User: The target is a bacterial enoyl-CoA hydratase/isomerase family protein.

Target sequence: MVAAVEGFAVGIGTTMLLHCDLAFAGRGTRFRLPFVPLGLSPEGGSSYLLPQIAGLKRATELLMLGEMFGAEEAAEAGLINRVVEAETALDVALERAVRIADSPAESVTLTKMLLRRPHLDALLETIDVESDHFARRRRSDEAQEAFAAFMKKR

Starting binder: MIIVDGVPPTEEDIEIIRRLHRTYADEDDFPLGVVYIDEDGDPVLVYYDPENDEFVEEPFSFQ

In silico complex, binder last:
């Protein structure tokens, strides 16, 4: 899976990148994980994967503060492979996907499995735990009030 | 966000996507699909259909 991102990647639009094999963002693309600001909790395996790729301090900053960040910061965090020229991320992603398609198929599939195998079971368990908490958070008075305040402020 | 692939989604990809969809089970529009390039070089959209618990393939056109 090769992701191309332009404009905005918010919530699942950012956490889905953790499951892509490669990812590219156009210059000026903005990202946000606004779970805590919305009175929610992390989703998409982000509480497991983000500390591993970015370190615990950066993951805490991104998830707990939930502030907007740029494509260069996303690359430093390991969410994307690199920043590309604005509006070219799809062309870059397609070029990479074609190169993968032209590669030895069994070797590609095996390599992808080997990269995931150390963490796959823990990741799947974490997504289930996150999903249960997220569902309860969405129904909470705190989350409903935080969402209303978030949409009206700023 | 557009996700493309040089191969069809793996069983692990599918399992992850299914679990991500369960987080948003009360949503009518879970926006995730994957476009892969088939053996003929044609783009194919793969997305999850929650009503039938299946992955659906359709022809895709880049704009």
């Amino acid at each position: 899976m090769v992701a191309a991102v332009e404009g905005f990647a918010v919530g699942i639009g950012t956490t889905m990148l953790l499951h892509c094999d490669l990812a590219f963002a156009g210059r000026g693309t903005r990202f946000r994980l606004p779970f805590v600001p919305l009175g929610l909790s992390p989703e998409g395996g982000s509480s497991y994967l983000l500390p591993q790729i970015a370190g615990l301090k950066r993951a805490t900053e991104l998830l707990m503060l939930g502030e907007m960040f740029g494509a260069e910061e996303a690359a430093e965090a390991g969410l994307i492979n690199r920043v590309v020229e604005a509006e070219t991320a799809l062309d870059v992603a397609l070029e990479r996907a074609v190169r993968i398609a032209d590669s030895p198929a069994e070797s590609v599939t095996l390599t992808k499995m080997l990269l995931r195998r150390p963490h796959l079971d823990a990741l799947l368990e974490t997504i289930d735990v996150e999903s249960d908490h997220f569902a309860r958070r969405r129904r909470s008075d705190e989350a409903q009030e935080a969402f209303a305040a978030f949409m009206k402020k700023r | 966000m557009i996700i493309v692939d040089g191969v069809p989604p793996t069983e692990e990809d599918i399992e992850i996507i299914r679990r991500l969809h369960r987080t948003y089970a009360d949503e009518d529009d879970f926006p995730l699909g994957v476009v892969y390039i088939d053996e003929d070089g044609d783009p194919v959209l793969v997305y999850y259909d929650p009503e039938n618990d299946e992955f659906v393939e359709e022809p895709f056109s880049f704009q």

Advisor: Every structure and effect on binding here is computed, not measured, and reflects how a prediction model judges the interface.

User: How does predicted affinity change with the binder mutations G6N, E15D and F30M?

Advisor: It falls, so the starting design remains the reference. The mutations alter two loop residues and shorten a helix acid, but neither design docks convincingly, so contacts cannot explain the drop.

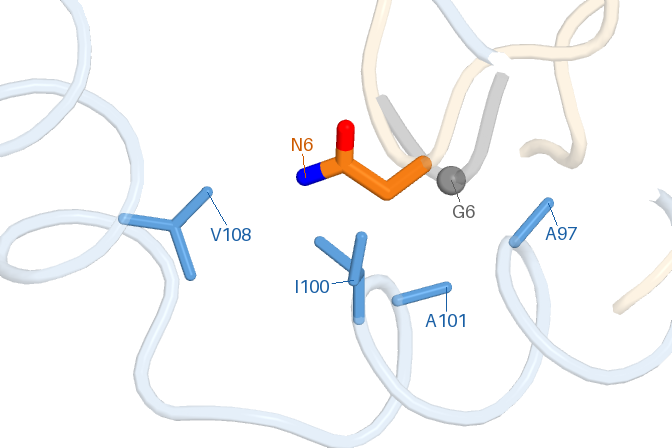
G6N near target A97, I100 and A101, with the old side chain gray, the new one orange and target residues blue. These views use one predicted model apiece and draw its polar contacts as dashes; some don't hold up in repeat predictions, and the text doesn't count them.

User: Which way do R19L and F62L shift affinity?

Advisor: Downward; predicted affinity drops. Leucines replace a charged helix residue and a loop aromatic, and the binder's placement remains too uncertain to interpret.

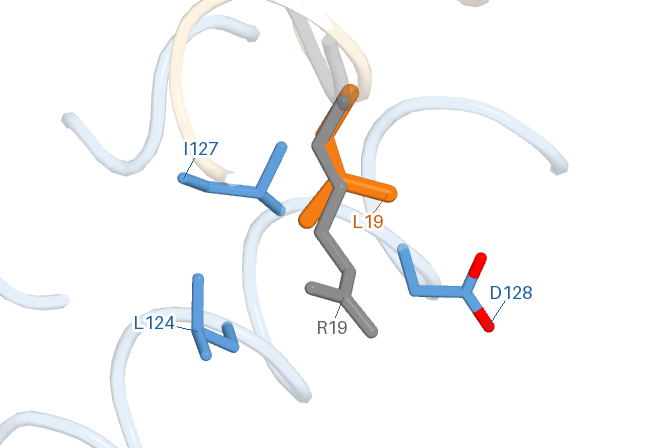
R19L near target L124, I127 and D128.

User: Where does the mutant with I16M, E27R and V34R stand?

Advisor: Behind the reference in predicted binding. These changes to the helix, a loop and the second strand still yield no reliable pose.

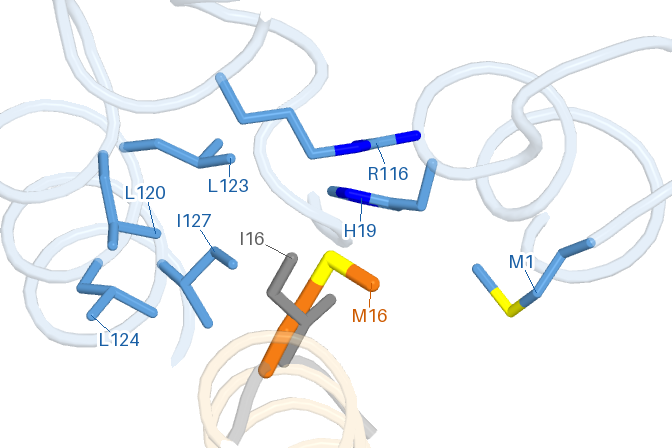
I16M near target H19, L123 and L124.

User: In what direction, if any, do V7F and L20I move binding?

Advisor: Upward, by prediction, making this the new reference. A definite pose emerges, with loop residue F7 against target I100, A101, A105 and V108, and helix residue I20 against target I12, G44 and I127. Both plausibly bury nonpolar surface, though neither is tested alone.

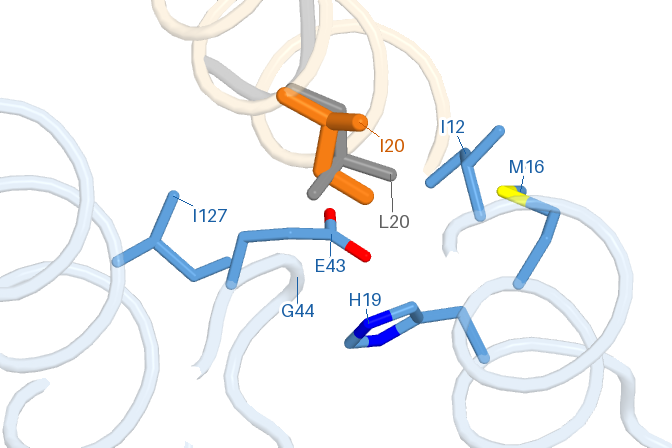
L20I near target I12, G44 and I127.

User: What happens to affinity with D5S and I37F?

Advisor: Predicted affinity rises, and both carry forward. In the first strand, S5 gives up the hydrogen bond from D5 to the target M1 backbone. In the second, F37 reaches target L94, whereas I37 has no stable contact. The larger ring may outweigh that lost bond and some lost packing at binder F7 and I20.

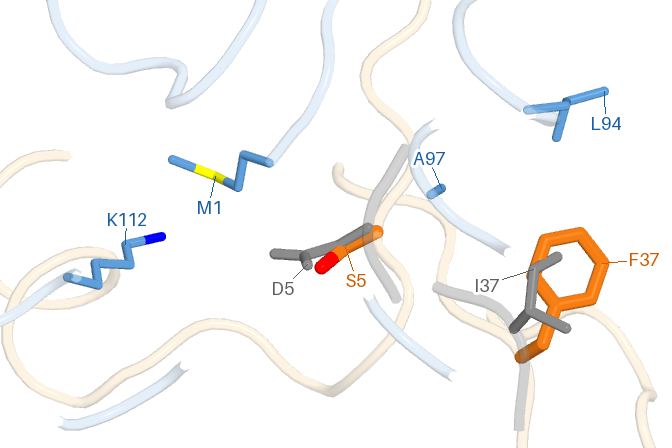
D5S and I37F near target M1, L94 and A97.

User: Predict the direction for G6P and L32I.

Advisor: Upward; affinity is expected to rise, and this becomes the reference. G6 only grazes the target, while P6 rests on its A97, I100 and A101. Proline adds nonpolar surface and may stiffen the loop. In another loop, I32 keeps leucine's contacts with target I12 and M16, so its share is unclear.

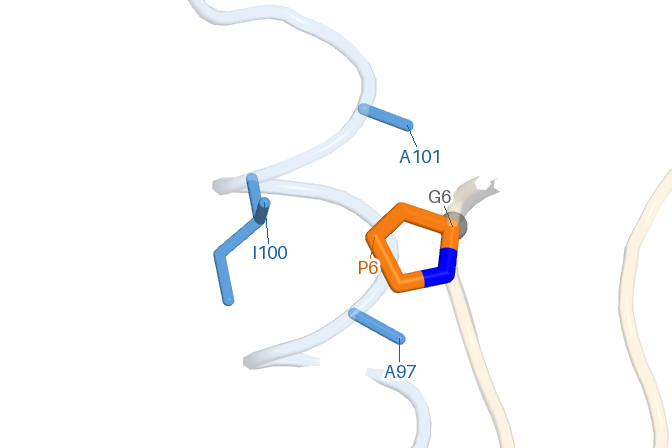
G6P near target A97, I100 and A101.

User: How does E12A with I32L compare with the reference?

Advisor: It trails in predicted binding. Helix residue 12 still meets target L120, but the restored L32 loses target I12, and binder E27 stops packing against target R138. Either mutation could be responsible.

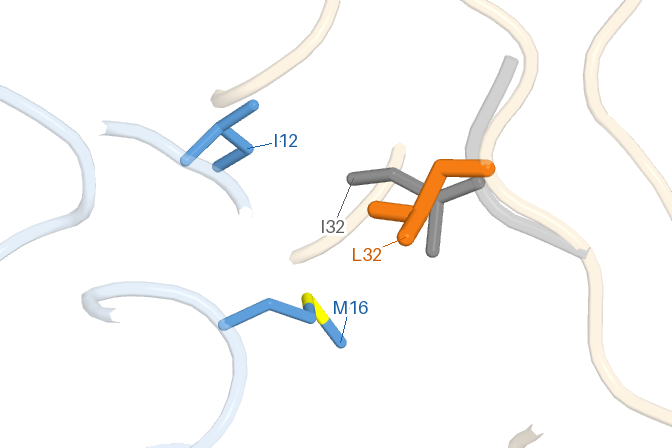
I32L near target I12 and M16.

User: Do V4I, D26E and P31Q move binding either way?

Advisor: Modelled binding moves up, and all three join the reference. Strand residue I4 keeps its backbone hydrogen bond with target V2, while its packing shifts from target V2, A93 and L94 to L90, L94 and A97. In the loop, D26 merely brushes target R138, but the longer E26 forms a salt bridge with target R139. Extra reach may help at both sites. Position 31 makes no lasting contact either way.

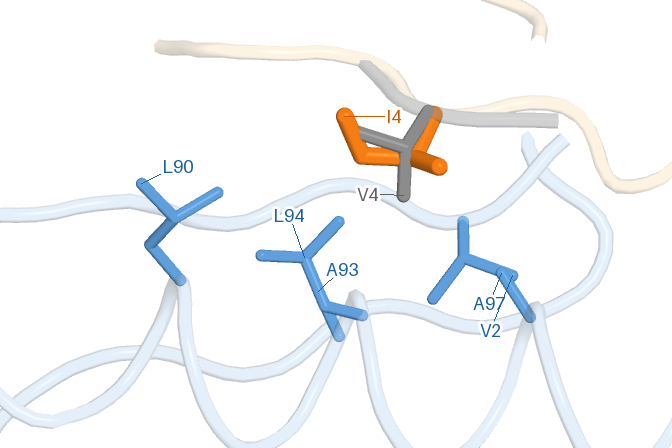
V4I near target V2, L90, L94 and A97.

User: Describe the effect of I3L and R19D.

Advisor: Predicted affinity falls. On the helix, R19 lies along target L124 and I127, hydrogen-bonds to the L124 backbone and pairs with target D128. D19 loses all this and probably repels D128. Strand residue L3 also trades target M1 and C20 for A3.

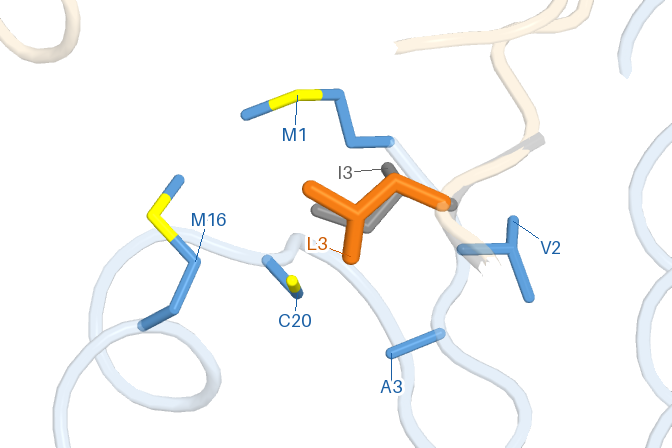
I3L near target M1, A3, M16 and C20.

User: Which way does affinity go with I3R and Y24F?

Advisor: Sharply downward, by prediction. I3 nestles among target M1, M16 and C20, whereas R3 retains only C20. On the helix, F24 keeps tyrosine's contacts with target I12 and E43. A charge in a nonpolar site is therefore the likelier cause, though it is not isolated.

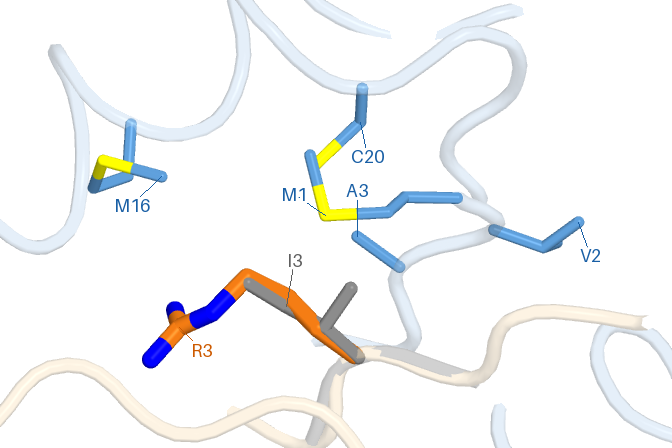
I3R near target M1, M16 and C20.

User: Where do R19H and E26Q leave the binder?

Advisor: About level in predicted binding, so the reference stays. The salt bridges to target D128 and R139 disappear, but H19 still lies against target L124 and I127. This suggests that both bridges are dispensable and that packing matters more at position 19.

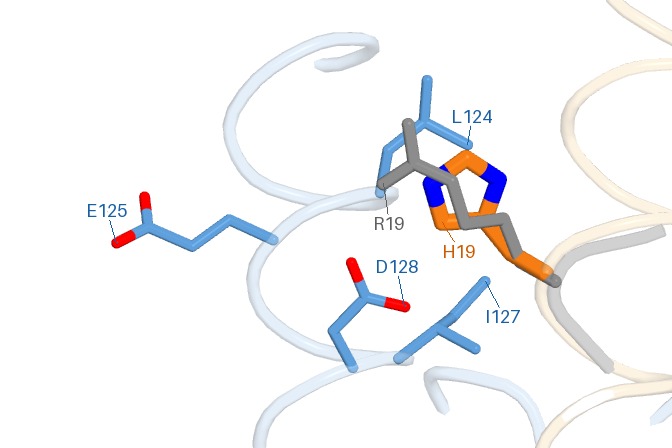
R19H near target L124, I127 and D128.

User: In what direction, if any, do M1F, I2L and R22N move binding?

Advisor: Far downward in the prediction. At the binder's tip, F1 exchanges target G13 and L17 for V5. L2 keeps its strand hydrogen bond with target A4 but loses target L90. Helix position 22 is peripheral before and after, so disturbed packing around the first strand seems the better explanation.

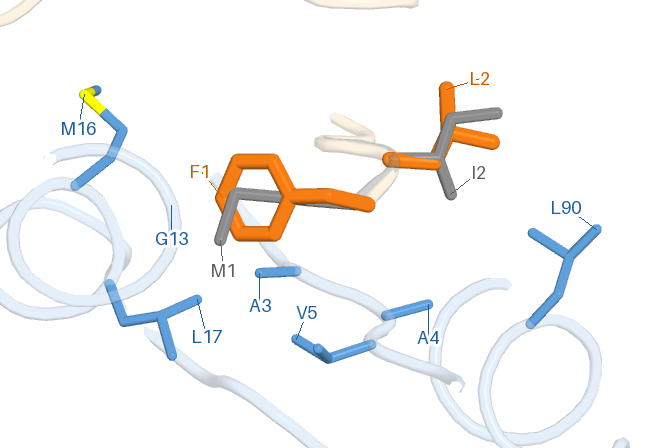
M1F and I2L near target A4, M16, L17 and L90.

User: How does affinity respond to I3A, E15D and F62Y?

Advisor: Predicted affinity falls steeply. The small alanine loses target M16 and C20, and binder I2 loses its backbone bond to target A4, suggesting a loosened strand. Loop residue Y62 also gives up phenylalanine's contact with target L90, while D15 keeps target L124.

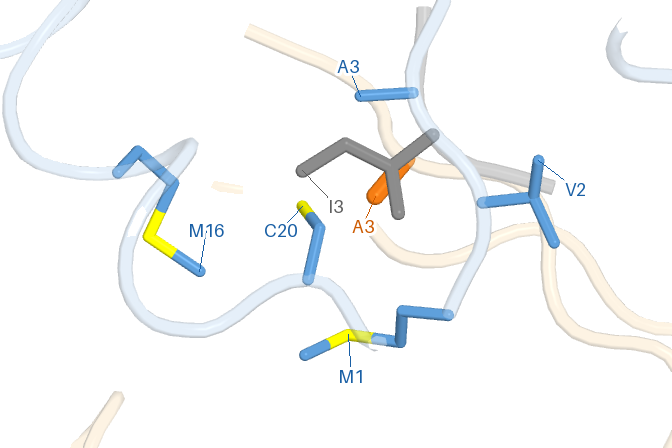
I3A near target M1, M16 and C20.

User: Predict the shift from D13Q and F37I.

Advisor: Downward, with a large expected loss of affinity. Helix residue D13 forms salt bridges with target K112 and R116, which neutral glutamine cannot replace. Reverting F37 removes its contact with target L94. Both losses may contribute.

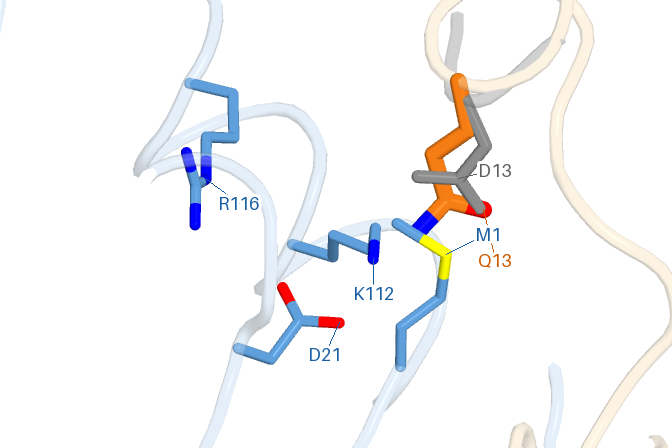
D13Q near target M1, K112 and R116.

User: Where does D13Q stand when paired with I32F?

Advisor: Far behind the reference in predicted binding. The same salt bridges vanish, while F32 still touches target M16. The repeated drop points toward D13's charge, although the bulkier ring may also cost something.

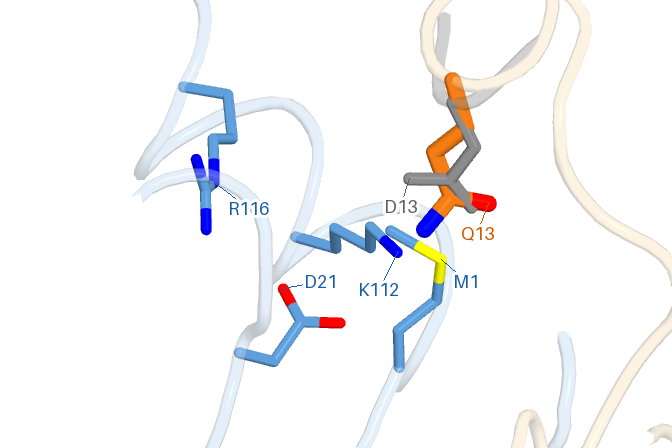
D13Q beside target K112 and R116.

User: Which way, if any, do E27M and F62L move binding?

Advisor: Computed binding moves down. Uncharged M27 loses the loop's salt bridge with target R138, and L62 leaves target L90 and only skims L94. Their effects cannot be separated.

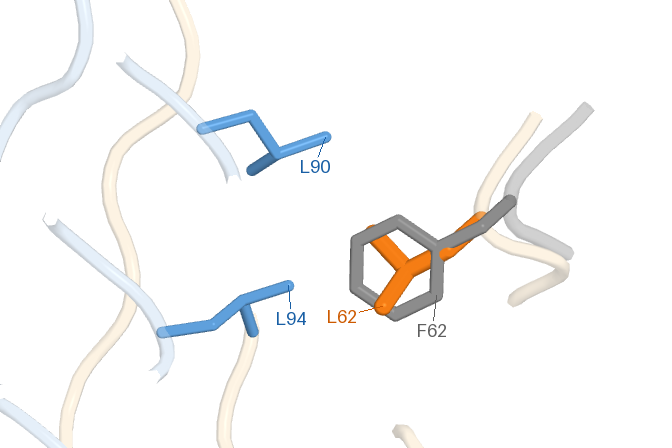
F62L near target L90 and L94.

User: What change in affinity follows I3W and I16L?

Advisor: Predicted affinity falls greatly, and the binder no longer has a credible pose. Tryptophan may be too large for I3's site among target M1, M16 and C20. Leucine could also disturb the helix where I16 meets target H19 and L123.

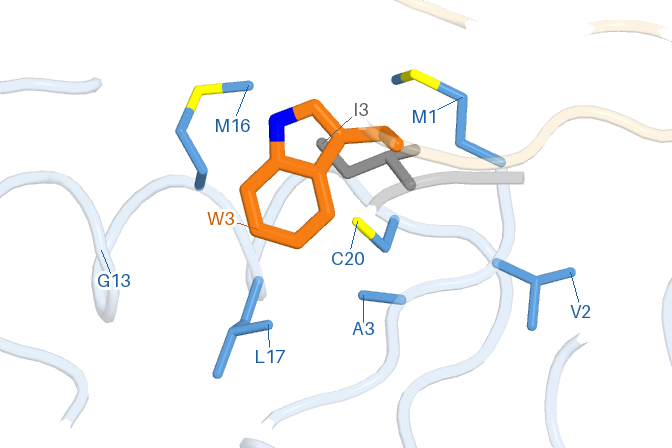
I3W near target M1, M16 and C20.

User: Which design is best overall?

Advisor: The one carrying V4I, D5S, G6P, V7F, L20I, D26E, P31Q, L32I and I37F. It has a confidently modelled interface and far better predicted binding than the start.

Final binder: MIIISPFPPTEEDIEIIRRIHRTYAEEDDFQIGVVYFDEDGDPVLVYYDPENDEFVEEPFSFQ

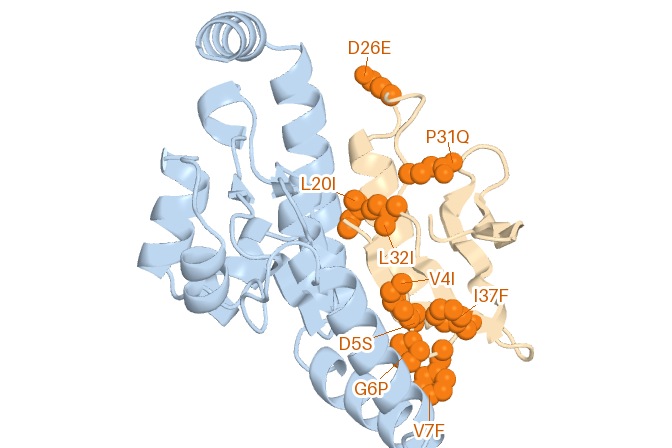
The final complex, with the target pale blue, the binder pale orange and side chains that differ from the start as orange spheres.

User: What does this target want from a binder?

Advisor: The predictions favor a nonpolar strand whose I2 and I4 pair with the backbone of target A4 and V2. Between them, isoleucine at position 3 fits against target M1, M16 and C20. Binder I4, P6, F7, F37 and F62 cover the target's hydrophobic surface from L90 to V108, with phenylalanine apparently supplying useful reach.

Along the binder's helix, they favor an acid at 13 facing target K112 and R116, isoleucines at 16 and 20, and a residue at 19 that can lie against target L124 and I127. In the following loop, an acid at 27 facing target R138 and isoleucine at 32 beside target M16 look worth keeping.

They disfavor a small, charged or bulky residue at binder position 3, a neutral one at 13 and an acid at 19. Because every mutant combines mutations, each of these preferences remains an inference.